The target is the glycine cleavage system H protein from an unclassified Spirochaetota bacterium.

Target sequence: MERKFTKEHEWISCEKGVCTVGISNYAQKELGDVVYVSLTKDIGDKVNKGDDVAEIESVKSVSQIYAPVAGEVAEFNSIFEDESQSGAVNEDPYGKGWIFKLKISDEKELNDLLSEKDYEDYIKTL

Starting binder sequence: EIVAKIHARNDKDYTKVTARVFLKDEKGWGLILEATAYAPNEKETYEAKKEMKKEIKEFIKEQ

Predicted starting complex, target first:
Amino acid sequence: MERKFTKEHEWISCEKGVCTVGISNYAQKELGDVVYVSLTKDIGDKVNKGDDVAEIESVKSVSQIYAPVAGEVAEFNSIFEDESQSGAVNEDPYGKGWIFKLKISDEKELNDLLSEKDYEDYIKTL
Amino acid sequence: EIVAKIHARNDKDYTKVTARVFLKDEKGWGLILEATAYAPNEKETYEAKKEMKKEIKEFIKEQ
Repeated sequence: MERKFTKEHEWISCEKGVCTVGISNYAQKELGDVVYVSLTKDIGDKVNKGDDVAEIESVKSVSQIYAPVAGEVAEFNSIFEDESQSGAVNEDPYGKGWIFKLKISDEKELNDLLSEKDYEDYIKTL
Repeated sequence: EIVAKIHARNDKDYTKVTARVFLKDEKGWGLILEATAYAPNEKETYEAKKEMKKEIKEFIKEQ
């Protein structure tokens, strides 16, 4: 399914009510080397759009990752249980570098997010 | 190369203060020191950061 984006540089891709969330290629470049990734919620927690769900630490800074849509936290990418694998966010932000999954009941919230094209246009203004 | 950071995250009843030190080698970045404190107020948050800075300085000096 097509990836949608937030202005906070999260991407989300949904299939059958389960959405995968990560950060964009633009965001990983701005962060630099990612050294630590963790959840700030528990599996099973219900979150609203914009709630803090995960945290990324890079050599430059610590940043929060927010829920792009409301849902229930369903999964954390287990590769990040080994902090030496944190570089997956840099290497493959749209693939193996995904961060968490949300279970959602209403995919219509995705319509409020940026298409990939609109996101690419947005980051040109930065 | 060594990178160290202390950061604080406010929660409902406490502030979580975390310090992490990373060392870069040929395999990439690795975590070599981690400390966590849960502070119930601003004074204890400040004290936790102060203690973590001291711990990091001593740790790095011995590397």

Nothing here is measured in a lab: every structure and every outcome is a computed prediction.

## Trial 1: position 5

Against the starting design, K to H at binder position 5 is predicted to improve binding. On the first strand, K5 forms a salt bridge with target E57. H5 trades this for a hydrogen bond, keeps the contacts with target E57, S61, V62 and the S58 backbone, and adds packing against V59. Binder H7 loses its hydrogen bond to target E55. A compact, polar ring seems to suit this spot, and H5 enters the running best.

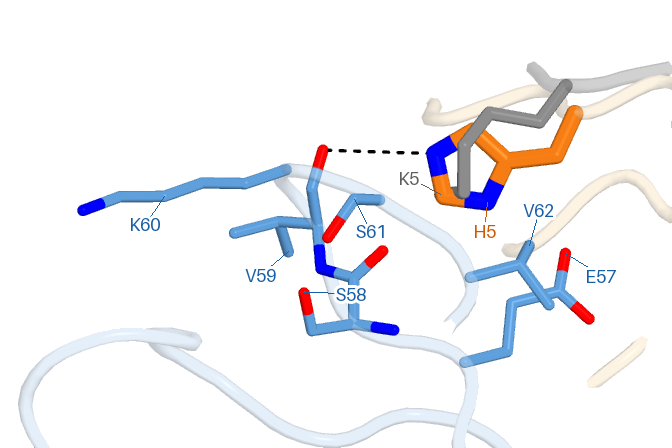
K to H at position 5 beside target E57 to V62, with the old side chain gray, the new one orange and target residues blue. In every panel, a dashed line is a polar contact in that particular model; the text counts only contacts that most of the models share.

## Trial 2: positions 20 and 22

I'd call R to K at position 20 with F to E at 22 a large predicted loss. On the second strand, R20 pairs with target E57 and rests against Y36, while F22 covers target V35, Y36 and E57. The variant cannot be placed reliably. Replacing an aromatic ring with an acid near E57 may be costly, but the two effects are not separated.

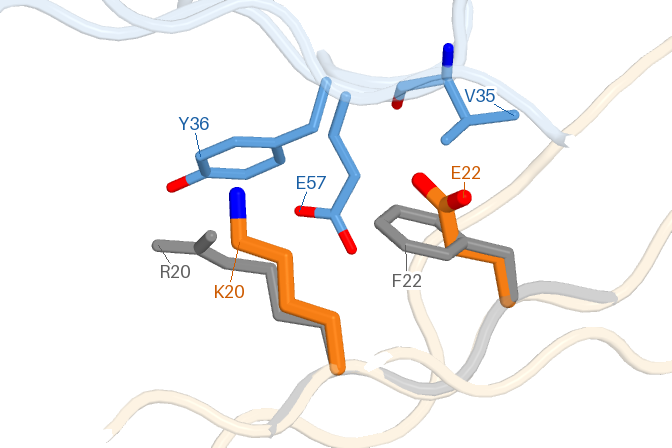
R to K at 20 and F to E at 22, overlaid on the earlier pose, with target V35, Y36 and E57.

## Trial 3: positions 3, 7, 22 and 29

Next come V to L at position 3, H to I at 7, F to I at 22 and W to M at 29. Predicted verdict: a large loss. Binder V3 touches target V59, H7 touches V62, and W29 lies against D33, V35 and V59, hydrogen bonding to D33. No dependable pose remains. The replacements are all hydrophobic, but presumably cannot reproduce the flat rings and W29's hydrogen bond.

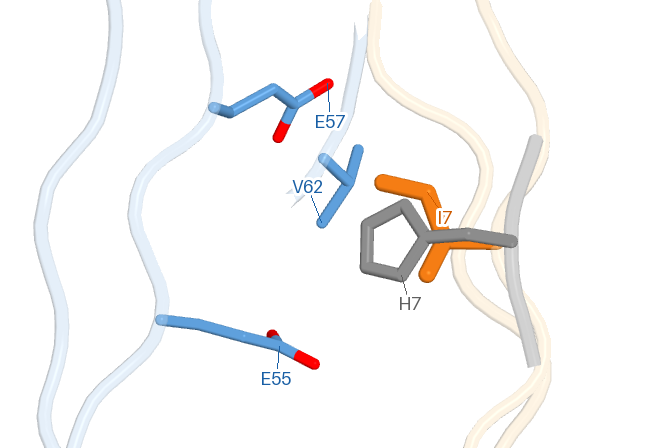
H to I at 7, overlaid on the earlier pose, with target E55, E57 and V62.

## Trial 4: position 31

The predicted effect of L to K at position 31 is negative. L31, on the third strand, packs against target E83. K31 keeps that contact and adds a salt bridge, so the contacts do not explain the loss. One possibility is that an exposed ion pair gains too little to pay for restraining a flexible lysine.

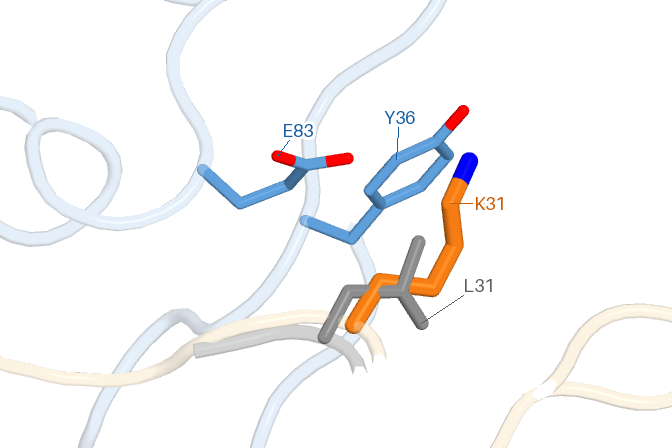
L to K at 31, with target Y36 and E83.

## Trial 5: positions 5, 20, 29 and 34

The variant with H to K at position 5, R to Y at 20, W to Y at 29 and E to M at 34 is predicted to bind far worse. Its placement is uncertain. It undoes the first gain, removes the charge facing target E57 at position 20 and shrinks the ring over target V35 and V59. Binder E34 only grazes target Y36. No single substitution can be blamed.

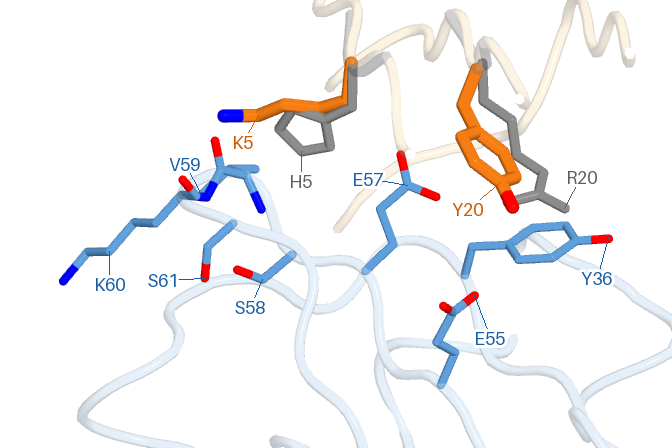
H to K at 5 and R to Y at 20, overlaid on the earlier pose, with target residues including Y36, E55 and E57.

## Trial 6: positions 7 and 31

With H to E at position 7 and L to I at 31, the binder is expected to bind much less tightly. The old residues touch target V62 and E83 respectively, and the new contacts cannot be read with confidence. An acid at 7 would sit near target E55 and E57, so repulsion is plausible, though the branched I31 may contribute.

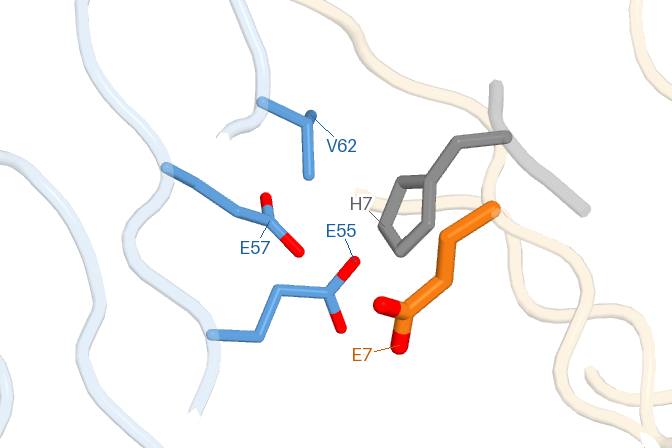
H to E at 7, with target E55, E57 and V62.

## Trial 7: position 5

Against the running best, H to Y at position 5 is predicted to leave a far poorer binder, with no trustworthy pose. H5 nestles among target E57, V59, S61 and V62. Tyrosine is also aromatic and can hydrogen bond, but it is longer, which suggests that size and the placement of the polar group matter here.

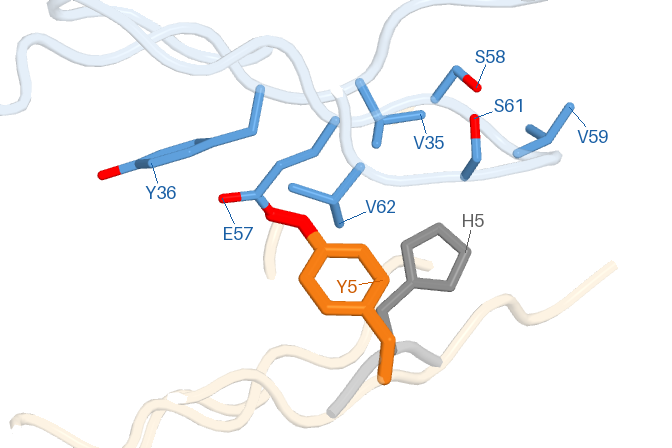
H to Y at 5, with target residues including E57, V59, S61 and V62.

## Trial 8: positions 5, 7, 18 and 31

I'd call H to L at position 5, H to Y at 7, T to I at 18 and L to K at 31 a predicted loss. Several contacts appear: Y7 hydrogen bonds to target E55 and E57, K31 pairs with E83, and binder R9 pairs with E55. Position 18 makes no lasting contact. However, L5 keeps only the packing against target E57, and K31 is already unfavorable alone. These drawbacks may outweigh the new bonds.

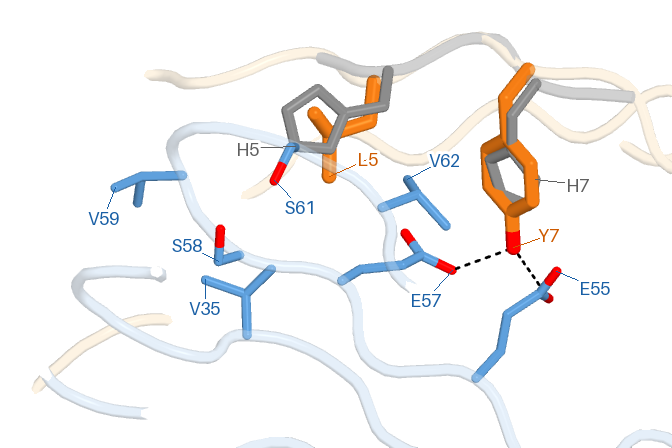
H to L at 5 and H to Y at 7, with target residues including E55, E57 and V62.

## Trial 9: positions 3, 5, 29 and 49

Now take V to I at position 3, H to F at 5, W to Y at 29 and K to M at 49. Predicted verdict: a large loss. Binder V3, H5 and W29 all touch target V59, while K49, on the helix, has no steady contact. The variant finds no reliable pose. F5 cannot hydrogen bond to target E57, and enlarging one neighbor of V59 while shrinking another may spoil the fit.

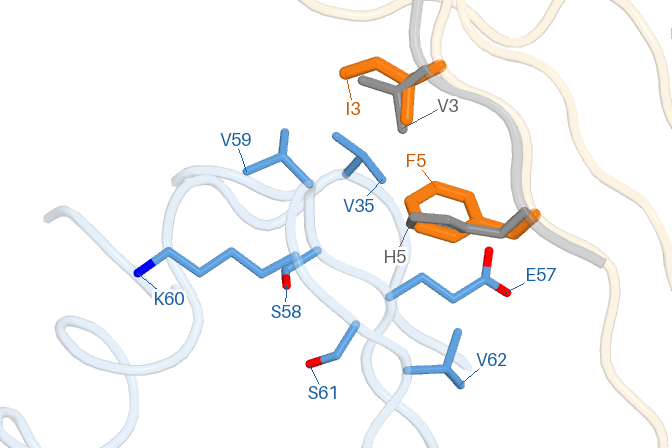
H to F at 5 and V to I at 3, with target residues including E57, V59 and V62.

## Trial 10: positions 5, 7, 22 and 31

The predicted effect of H to L at position 5, H to Y at 7, F to H at 22 and L to K at 31 is strongly negative. Three of these appear in trial 8, which keeps a defined pose, whereas this variant does not. That casts suspicion on H22, a smaller, more polar ring against target V35 and Y36, although the variants also differ at position 18.

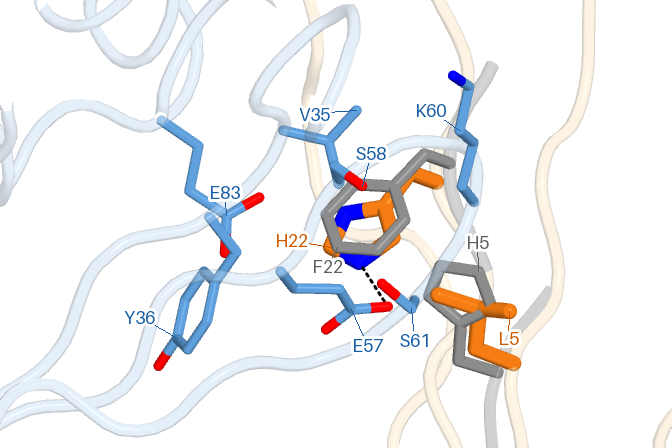
H to L at 5 and F to H at 22, with target residues including V35, Y36 and E57.

## Trial 11: position 29

The variant with W to Q at position 29 is predicted to bind far worse, and its pose is unresolved. Glutamine could in principle donate a hydrogen bond to target D33, as W29 does, but it offers little surface to V35 and V59. The broad indole ring is probably what it lacks.

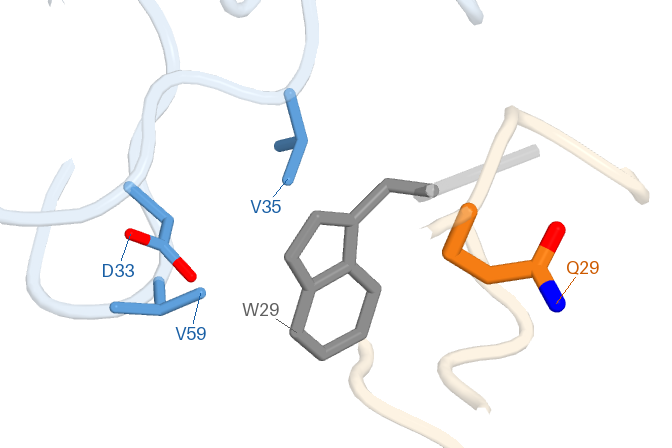
W to Q at 29, overlaid on the earlier pose, with target D33, V35 and V59.

## Trial 12: position 20

With R to Y at position 20, the binder is expected to bind much less tightly, again without a dependable pose. Tyrosine might pack against target Y36, but it cannot replace the salt bridge to E57. Arginine's long, charged side chain seems suited to both jobs. This substitution alone could account for the loss in trial 5.

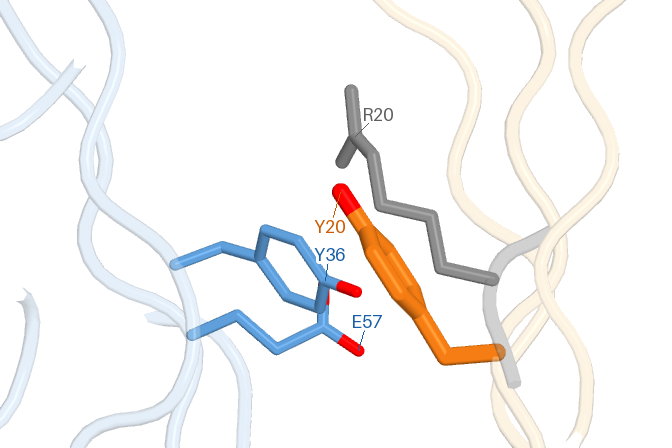
R to Y at 20, with target Y36 and E57.

## Trial 13: positions 7, 9, 20 and 29

Against the running best, H to V at position 7, R to Q at 9, R to Y at 20 and W to V at 29 are predicted to leave a far poorer binder. With the pose uncertain, the fate of H7's contact with target V62 and R9's with T40 is unknown. Y20 is damaging alone, and valine is probably too small to span target V35 and V59, so we learn little about positions 7 and 9.

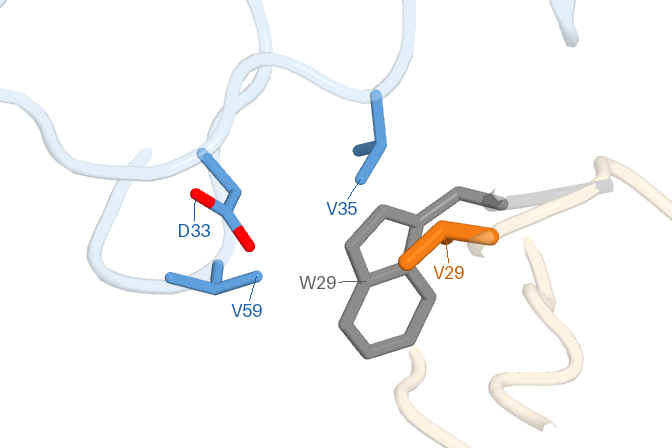
W to V at 29, overlaid on the earlier pose, with target D33, V35 and V59.

## Trial 14: positions 25, 27, 36 and 50

I'd call D to S at position 25, K to D at 27, T to I at 36 and K to E at 50 a predicted gain. The first two sit in a binder loop, the third on the third strand and the last on the helix. None holds a steady contact with the target before or after, so contacts do not explain the result. An effect on the binder's own fold is possible. All four join the running best.

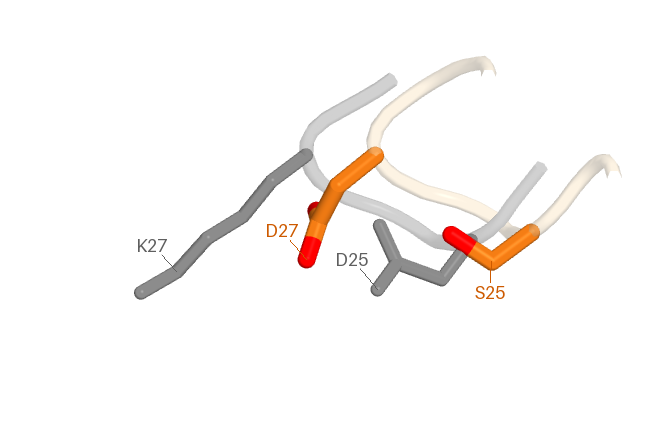
D to S at 25 and K to D at 27, with no target residue close enough to draw.

## Trial 15: positions 31 and 57

Next are L to K at position 31 and K to E at binder position 57. Predicted verdict: a loss. K31 packs against target E83 and makes a backbone hydrogen bond with it, while the helix position stays out of steady contact. Binder H5 and H7 gain hydrogen bonds to the target's S58 backbone and E57 respectively, but H5 loses its packing against V59 and S61. That shift may matter, and the result agrees with K31 tested alone.

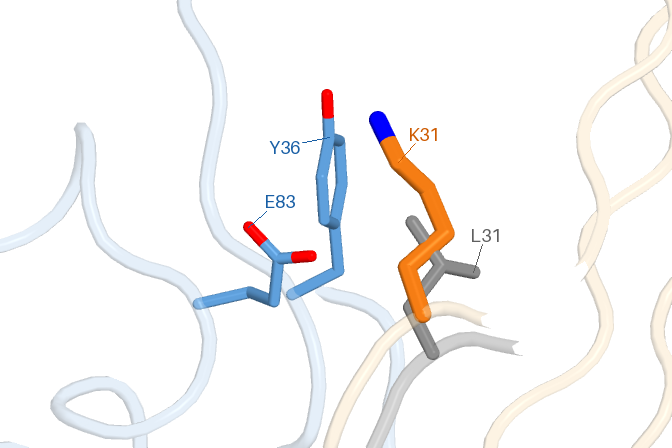
L to K at 31, with target Y36 and E83.

## Trial 16: positions 7 and 11

The predicted effect of H to R at position 7 with D to E at 11 is positive. R7 keeps the contact with target V62 and adds salt bridges to E55 and E57, and binder R20 now reaches E55 too. Position 11, in a loop, makes no steady contact. Two arginines facing two acids is the likely explanation, although R7 is not tested alone. Both substitutions enter the running best.

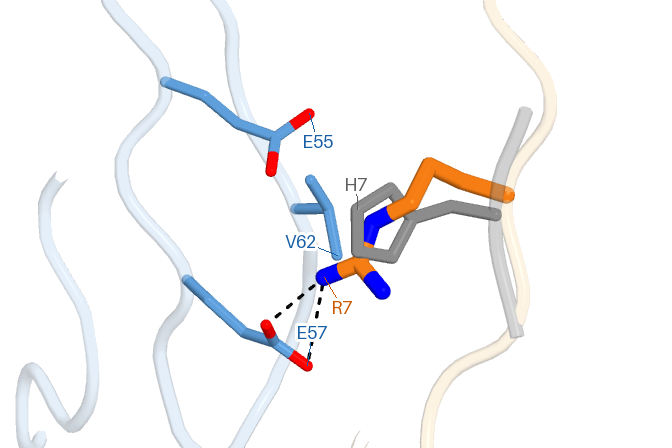
H to R at 7, with target E55, E57 and V62.

## Trial 17: positions 5 and 20

The variant with H to D at position 5 and R to L at 20 is predicted to bind far worse, and cannot be placed reliably. D5 puts an acid where histidine hydrogen bonds to target E57, and L20 cannot form arginine's salt bridges to E55 and E57. Either could be responsible.

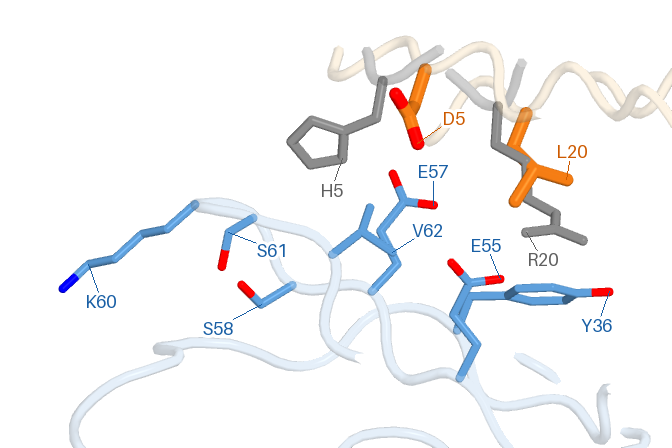
H to D at 5 and R to L at 20, with target residues including Y36, E55 and E57.

## Trial 18: position 22

With F to N at position 22, the binder is expected to bind much less tightly, with no well-defined pose. Small, polar asparagine probably cannot cover target V35, Y36 and E57 as phenylalanine does. Here a lone substitution supports what the combined ones suggest about this ring.

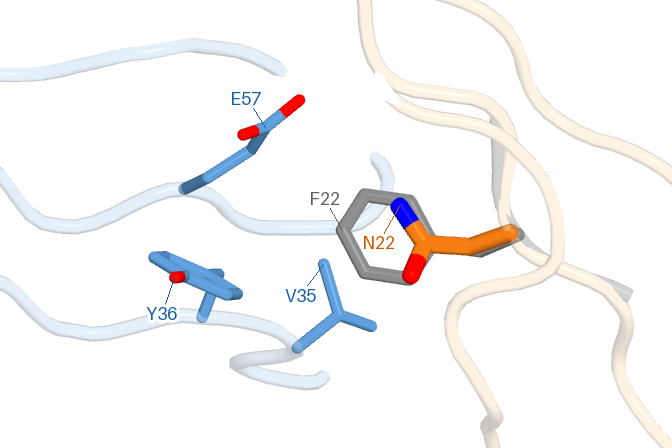
F to N at 22, overlaid on the earlier pose, with target V35, Y36 and E57.

## What the target wants

The overall best is the design from trial 16, which carries H5, R7, E11, S25, D27, I36 and E50. It has a confidently modelled interface and is predicted to bind far better than the start.

Final binder sequence: EIVAHIRARNEKDYTKVTARVFLKSEDGWGLILEAIAYAPNEKETYEAKEEMKKEIKEFIKEQ

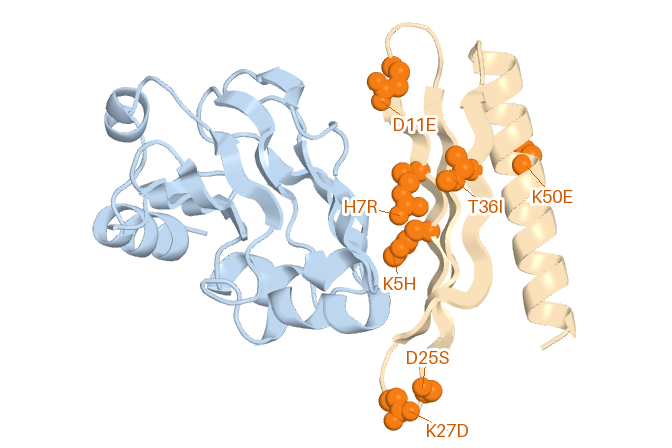
The final complex, with the target pale blue, the binder pale orange and side chains that differ from the start as orange spheres.

The predictions favor a binder sheet that meets the target's acids with positive charge and its hydrophobic patch with rings. Arginines at binder positions 7 and 20 pair with target E55 and E57, and a compact histidine at 5 hydrogen bonds to E57 while fitting against V59, S61 and V62. Phenylalanine at 22 covers target V35 and Y36, and tryptophan at 29 spans V35 and V59 while bonding to D33. At the edges, leucine at 31 is preferred to lysine against target E83. Binder V3 and R9 touch target V59 and T40, but neither is tested alone.

The predictions argue against acids near target E55 and E57, larger rings at binder position 5, smaller or more polar residues at 22 and 29, and giving up the arginine at 20. They also caution against adding a salt bridge for its own sake, since a new bond can accompany weaker predicted binding.